Nanobody mutations against a group 1 truncated hemoglobin

The target is a group 1 truncated hemoglobin from Alphaproteobacteria, or possibly one domain of it: MGFLALAIAIVVPASAEEKSLYERIGGYKGVAAAVDDLVDRLYVNKTLNQNTAINLVHEQNERAAFKLILATWVMENTGGPKIYFGRDMGNGHAHLSISNREFDIVLTECKTTFYQLGVGEKEIGELMAGLEAQREEVVTAKSN

The starting binder is a nanobody, numbered sequentially along its chain: EVQLVESGGGLVQAGGSLRLSCVASGITGELEFMAWYRQPPGNERDWVATIHGKFLPYADSVKGRFTVSRDNAKNTLYLQMNSLEPEDTATYYCWDAENDIWGQGTLVTVSS

Folding the sequences together gives this model.
């Protein structure tokens, strides 16, 4: 009910070509919807949870806190207000021994979320490029 | 139409305290995600503190001195500022994430 009205309000007319990516994906409401869906799926992903360090984080960290941290990162890195207060991407993932395969699973889940929420193809491309740019800093395991 | 109005700013000596208020009007639900920012003279707007449900993160520069709180019955966000320093001199703004709106600001001046 509120989600449908929010989704309608998020879809901004294309005539605003100079809008930030943040505005084009619907501001905080769009970011929150994407993060909410994505984090819930990542927390129960069987392959990701076979990584013992990832699984421990999922068991120990309150999911709502991670959603807030991730949402503020996305907001700041898509042109929204400066609000992120977490660790940088490398330091935040350094102890997880994340593999390229695990990173690819996350990218796939992100893309699925963006399609499910009706994010435009241009915006998905920009979002996926930004996520891909994090790979070298995040991936620390030896296997691809 | 949602509006935010800050108040409580003024001149205070270093070591003093102030409580800022941000009154929200025109809301149709709870304001789940709000924040305080400040803009020192001649500088960009800096993040100060956030309230998001039960989570209350603070910028390192204000941790232990500033406390954010909310009174839902009055639709009011507060910033209690203690042990004020001259570096805290700024115009303070509240922001609401859901509506992406800012108040007009309230000036705080901390003299040494």
């Amino acid at each position: 009910m509120g989600f449908l009205a929010l989704a309608i309000a998020i879809v901004v007319p294309a005539s605003a070509e100079e809008k930030s990516l943040y505005e084009r994906i619907g501001g905080y409401k769009g970011v929150a919807a994407a993060v909410d869906d994505l984090v819930d799926r990542l927390y129960v992903n069987k392959t990701l949870n076979q990584n013992t360090a990832i699984n421990l984080v999922h068991e120990q960290n309150e999911r709502a806190a991670f959603k807030l941290i991730l949402a503020t990162w996305v907001m700041e890195n898509t042109g929204g207000p400066k609000i992120y207060f977490g660790r940088d991407m490398g330091n935040g993932h350094a102890h997880l021994s994340i593999s390229n395969r695990e990173f690819d699973i996350v990218l796939t889940e992100c893309k699925t979320t963006f399609y499910q929420l009706g994010v435009g193809e241009k915006e998905i491309g920009e979002l996926m490029a930004g996520l891909e740019a994090q790979r070298e800093e995040v991936v620390t395991a030896k296997s691809n | 139409e949602v509006q935010l109005v800050e108040s409580g700013g003024g001149l205070v000596q270093a070591g003093g305290s102030l409580r800022l208020s941000c009154v929200a009007s025109g809301i149709t639900g709870e304001l789940e995600f709000m924040a305080w920012y400040r803009q020192p003279p001649g500088n960009e707007r800096d993040w100060v503190a956030t309230i998001h449900g039960k989570f209350l993160p603070y910028a390192d520069s204000v941790k232990g001195r500033f406390t954010v709180s909310r009174d839902n019955a009055k639709n009011t966000l507060y910033l209690q500022m203690n042990s004020l320093e001259p570096e805290d001199t700024a115009t303070y703004y509240c922001w609401d994430a859901e509506n992406d709106i800012w108040g007009q600001g309230t000036l705080v001046t901390v003299s040494s």

All structures and effects on binding described here are computed rather than measured, and they may be mistaken.

The first round tries P57R in the binder's CDR2, where Pro57 rests against Phe85 in a target loop. The mutation is predicted to be severely damaging. The variant has no reliable bound pose, perhaps because a long, charged arginine is a poor substitute for a compact nonpolar ring beside an aromatic side chain.

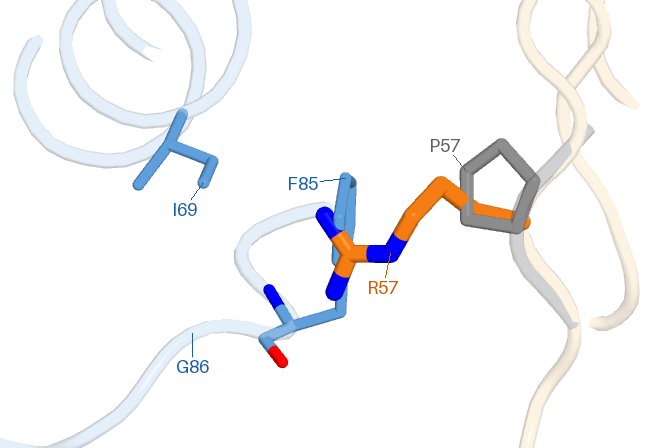
P57R laid onto the earlier design's pose near target Ile69, Phe85 and Gly86, with the old side chain in gray, the new one in orange and target residues in blue. Dashes in these pictures mark polar contacts in a single prediction; the description keeps to bonds found in a majority of the models.

Round 2 makes P57W, replacing the same proline and its contact with the target's Phe85. The calculation strongly disfavors it and again cannot settle on a placement for the binder. Tryptophan is uncharged and could in principle stack on phenylalanine, so the trouble may be its bulk or the loss of proline's restraint on the backbone.

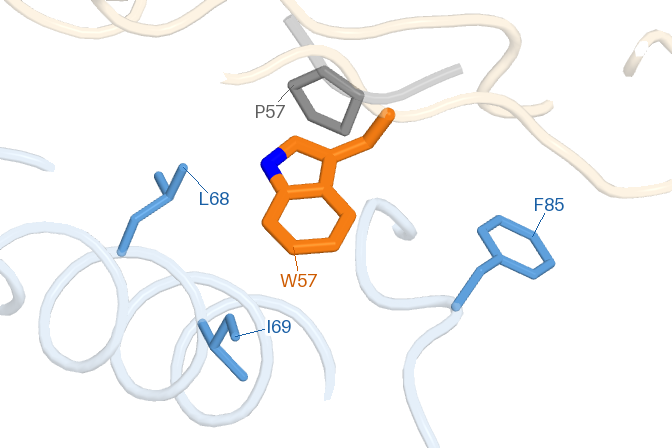
Close-up of P57W with target Leu68, Ile69 and Phe85.

Round 3 turns to K54Y, also in CDR2. The binder's Lys54 forms a salt bridge with Glu62 in a target loop. With tyrosine the design is less likely to bind, by the model, and its pose becomes uncertain. Tyrosine can donate a hydrogen bond but has no positive charge, which is probably what the glutamate calls for.

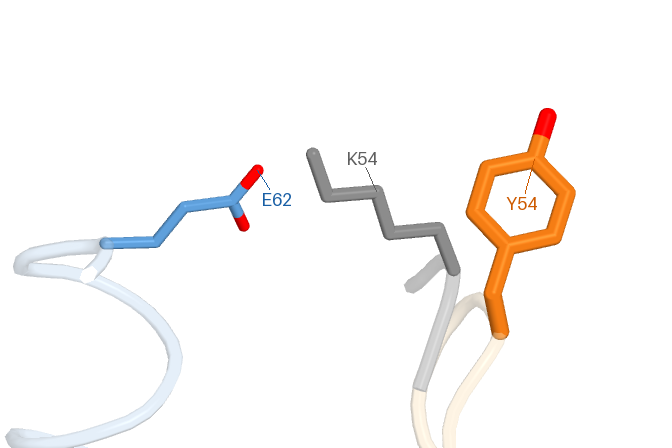
Close-up of K54Y with target Glu62.

In round 4, P57L puts leucine in place of the proline that touches the target's Phe85. The result is a large predicted loss, with no dependable pose. Leucine is nonpolar and much smaller than tryptophan, so hydrophobic character alone does not seem to satisfy this position.

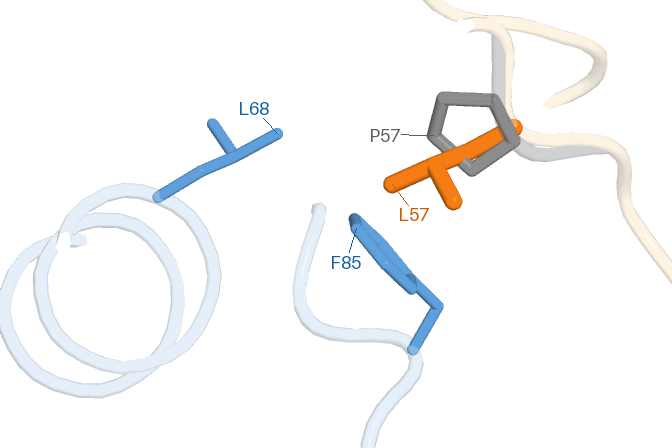
P57L laid onto the earlier design's pose, with target Leu68 and Phe85.

Round 5 tests K54L on the lysine that pairs with the target's Glu62. The modelled interaction gets weaker, and no convincing complex emerges. Leucine resembles the hydrocarbon stem of lysine but lacks its charged tip. Together with the tyrosine result, this suggests that the charge pair is what makes Lys54 useful.

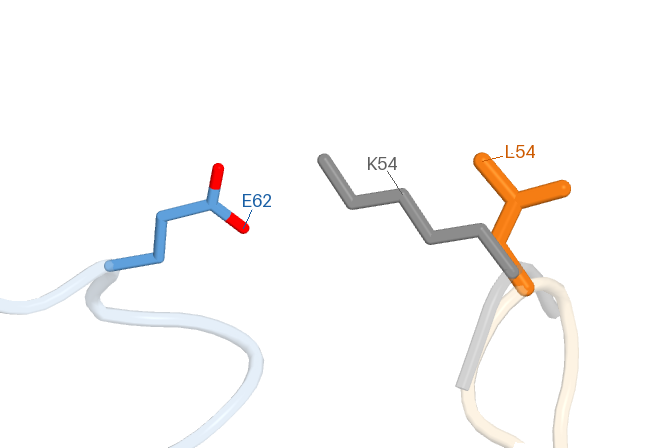
Close-up of K54L with target Glu62.

The mutation in round 6 is F55M. Phe55, in CDR2, lies across the target's Glu62 and the helical residues Ala64, Ala65 and Leu68. Methionine is disfavored by the calculation. It keeps the contacts with Ala65 and Leu68 but gives up Glu62 and Ala64, and the salt bridge from the binder's Lys54 to Glu62 also disappears. A broad, rigid ring probably covers this shallow surface better than a flexible chain does, and may help hold the neighboring lysine in place.

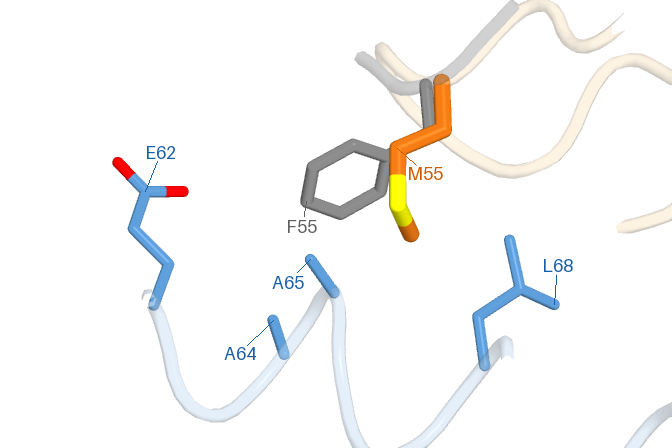
Close-up of F55M with target Glu62, Ala64, Ala65 and Leu68.

Round 7 moves to CDR3 with E98L, where Glu98 leans on Lys29 in a target helix. The change is predicted to be tolerated, with no clear gain or loss. Leucine touches Lys29 as well, so the contact apparently does not depend on a negative charge. The starting design remains the best design so far.

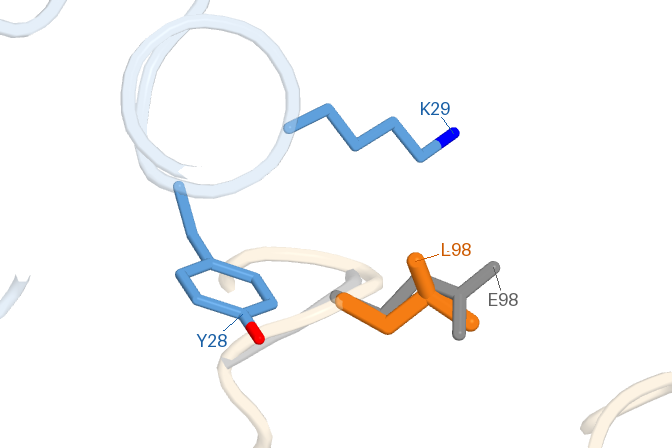
Close-up of E98L with target Tyr28 and Lys29.

Round 8 reverses a charge in CDR1 with E32K. Glu32 has no lasting contact with the target. The mutation is predicted to be advantageous and is carried forward into the best design so far. Lys32 has no lasting contact either, but the binder's Glu98 now forms a salt bridge with the target's Lys29. The benefit is presumably indirect, perhaps a shift in local charge or loop position, and the contacts do not establish how it arises.

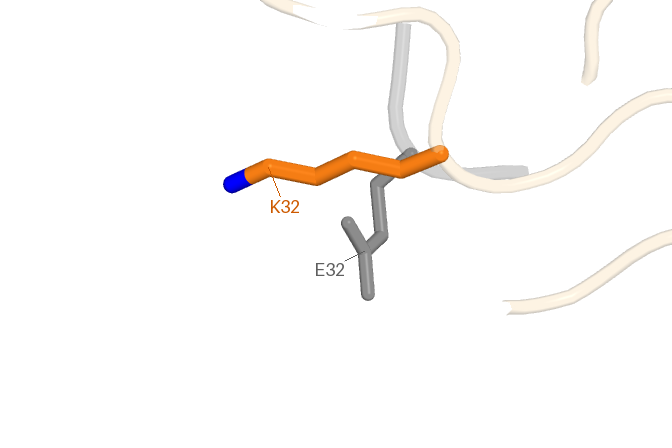
Close-up of E32K, with no target residue near enough to be drawn.

Round 9 tries P57I on the design carrying Lys32, in which Pro57 still meets the target's Phe85. The modelled interaction gets much weaker. Isoleucine touches the target's Leu68 instead of Phe85, and a salt bridge that the best design so far makes between its framework Asp46 and the target's Lys82 is lost. All the replacements tried here are larger than proline and lack its backbone ring, so either crowding or a changed backbone could be unseating the binder from this target loop.

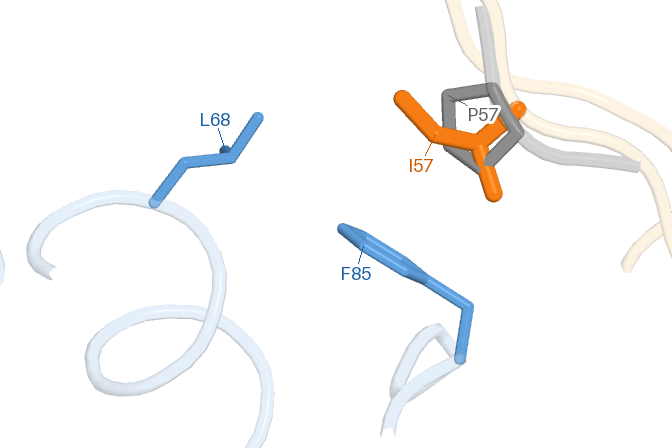
Close-up of P57I with target Leu68 and Phe85.

Round 10 introduces H52S in CDR2. His52 donates or accepts a hydrogen bond with the target's Tyr28 in the starting design, but in the best design so far it only sits against the target's Leu68. The calculation favors serine, and H52S joins E32K in the best design so far. Ser52 keeps the Leu68 contact, while the salt bridge between the binder's Glu98 and the target's Lys29 drops out, so the gain does not rely on that pair. No added contact explains the result, though a smaller side chain may let CDR2 settle more easily against the helix.

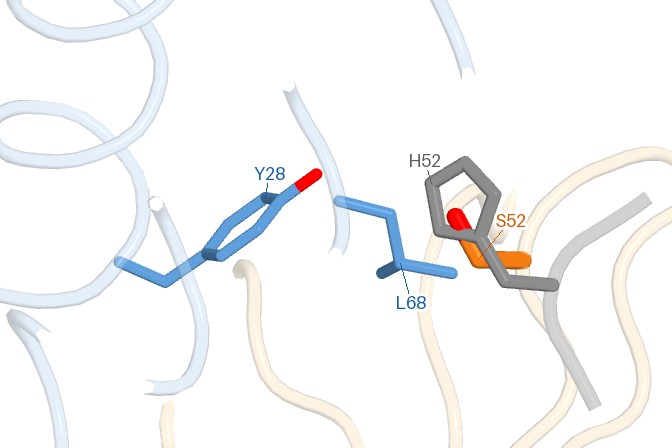
Close-up of H52S with target Tyr28 and Leu68.

Round 11 applies E98D to the binder's glutamate, which now simply touches the target's Lys29. The modelled interaction is essentially unchanged, and Glu98 is kept. The shorter aspartate contacts the target's Tyr28 instead of Lys29. That one partner can be traded for another suggests that little depends on this position.

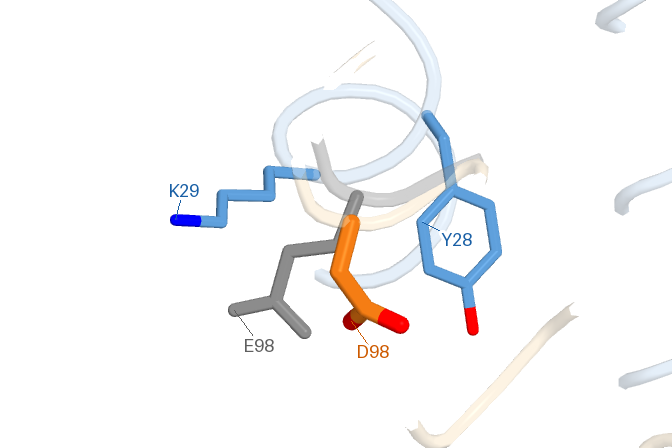
Close-up of E98D with target Tyr28 and Lys29.

Next door in CDR3, round 12 makes A97I. The binder's Ala97 sits against Tyr28 in a target helix. This variant is far less likely to bind, by the model, and cannot be placed with confidence. A methyl group may be all that fits here, so that a larger, branched side chain pushes the surfaces apart.

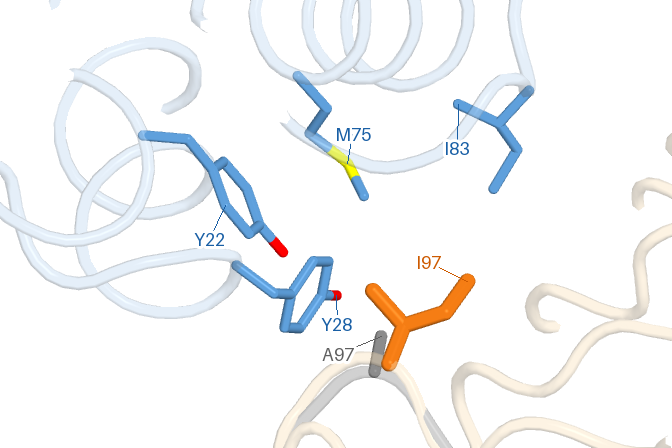
A97I laid onto the earlier design's pose, with target Tyr22, Tyr28, Met75 and Ile83.

Round 13 examines F55D, replacing the ring that covers the target's Ala64, Ala65 and Leu68. A large predicted loss follows, and the binder has no well-defined pose. Aspartate offers little to a nonpolar patch and would bring a negative charge close to the target's Glu62. Methionine's milder loss at this position, though on an earlier design, fits a need for hydrophobic coverage.

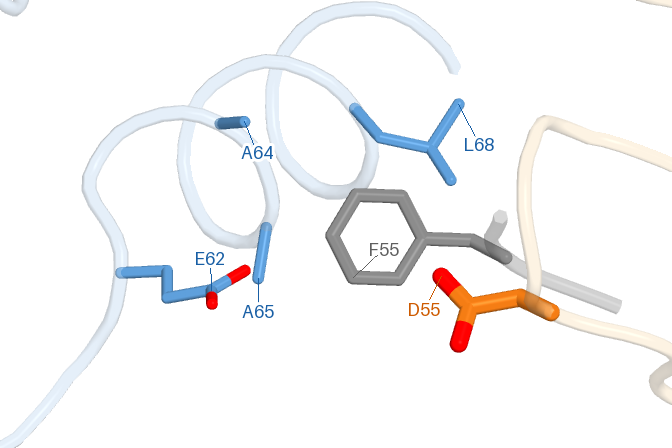
Close-up of F55D with target Glu62, Ala64, Ala65 and Leu68.

Round 14 brings F33A to CDR1. Phe33 nestles among the target's helical Tyr28, Leu68 and Thr72 and its loop residue Ile83. The mutation is strongly disfavored by the calculation, which finds no trustworthy pose. The ring links separate stretches of the target, and trimming it to alanine probably leaves a gap in the middle of the interface.

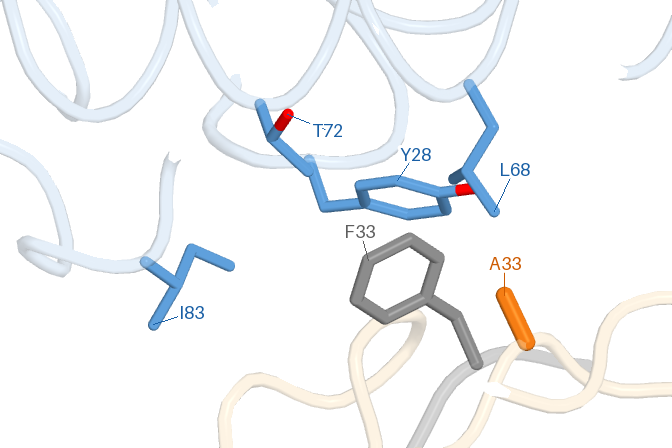
Close-up of F33A with target Tyr28, Leu68, Thr72 and Ile83.

In round 15, E98F exchanges the glutamate beside the target's Lys29 for an aromatic residue. It is predicted to be tolerated, with about the same outcome as the best design so far, and is not adopted. Phenylalanine reaches both Tyr28 and Lys29 of the target without any evident benefit. Since leucine, aspartate and phenylalanine all make little difference, position 98 probably lies at a forgiving edge of the interface.

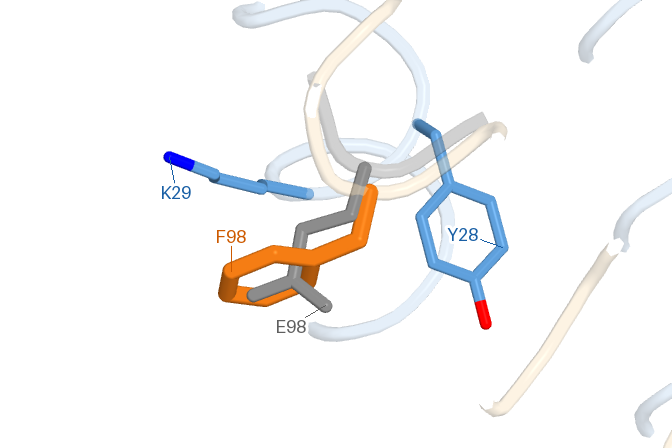
Close-up of E98F with target Tyr28 and Lys29.

Round 16 tests F33S on the ring surrounded by the target's Tyr28, Leu68, Thr72 and Ile83. The modelled interaction becomes far weaker, and the binding arrangement is left unresolved. Serine is small like alanine, and its hydroxyl appears to be no compensation for the missing nonpolar bulk.

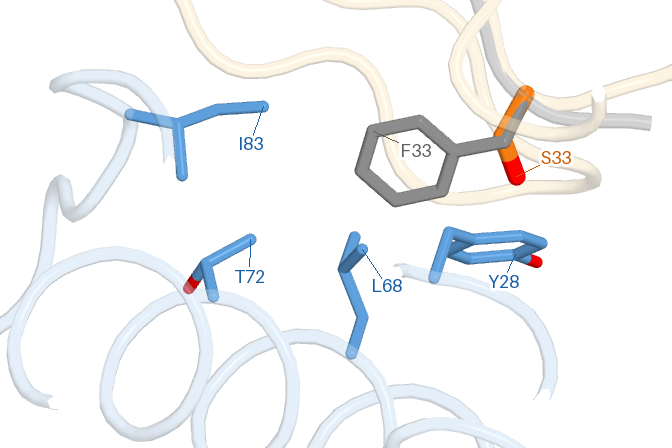
F33S laid onto the earlier design's pose, with target Tyr28, Leu68, Thr72 and Ile83.

Round 17 makes W95I in CDR3, where Trp95 lies against the target's helical Met75 and loop residues Pro81 and Ile83. The mutation is predicted to be highly damaging, and no credible pose is found. Isoleucine is hydrophobic too, but it probably cannot span the surface that the broad indole ring covers.

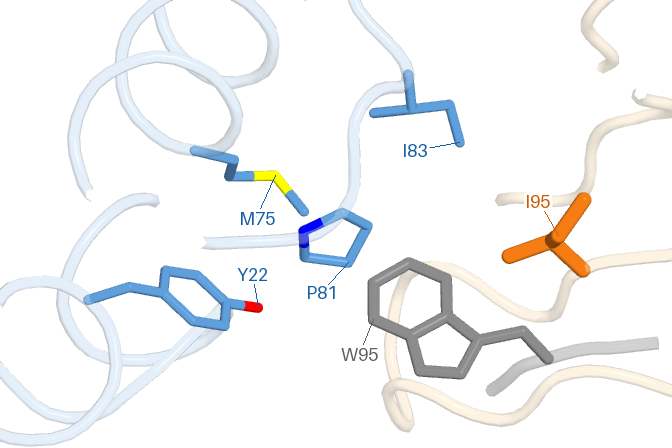
Close-up of W95I with target Tyr22, Met75, Pro81 and Ile83.

The best design overall carries E32K+H52S. It is a large predicted gain over the start, and its modelled interface is moderately confident. Its sequence is: EVQLVESGGGLVQAGGSLRLSCVASGITGELKFMAWYRQPPGNERDWVATISGKFLPYADSVKGRFTVSRDNAKNTLYLQMNSLEPEDTATYYCWDAENDIWGQGTLVTVSS

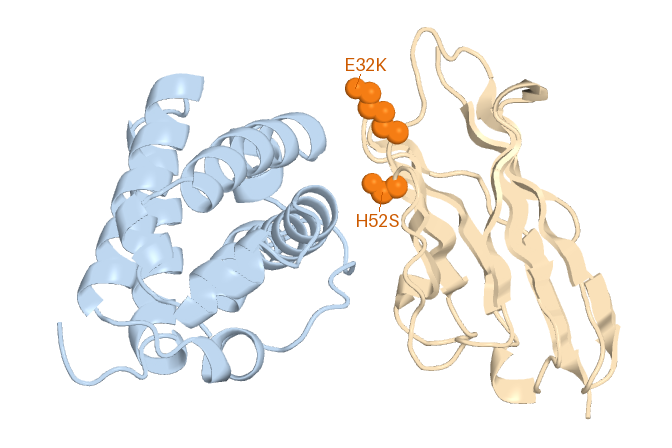
The whole final complex, with the target in pale blue, the binder in pale orange and the side chains changed by E32K+H52S as orange spheres.

Against this target, the predictions favor large aromatic side chains over a mostly nonpolar surface. The binder's Phe33 fills the space among target Tyr28, Leu68, Thr72 and Ile83, its Phe55 covers target Ala64, Ala65 and Leu68, and its Trp95 spans target Met75, Pro81 and Ile83. Every smaller replacement tried at these positions is a predicted loss, even when it is hydrophobic. Next to the rings, the calculation prefers compact binder residues: Pro57 against target Phe85, Ala97 against target Tyr28, and serine rather than histidine at position 52 against target Leu68.

Among charged residues, the predictions favor keeping the binder's Lys54 opposite target Glu62, and they prefer lysine to glutamate at binder position 32, although it makes no steady contact. The binder's framework also takes part in the modelled interface. Tyr37 touches target Pro81 and Lys82 and hydrogen bonds to the Lys82 backbone, Asp46 forms a salt bridge with Lys82, and Trp47 rests on target Ile83 and Phe85. These framework residues are not mutated in any round, so their importance is inferred from the structure alone. Binder position 98 accepts acidic, aliphatic and aromatic side chains with little predicted effect. The changes to avoid, by the model, are shrinking the rings at binder positions 33, 55 and 95, adding bulk at 57 or 97, and removing the positive charge at 54.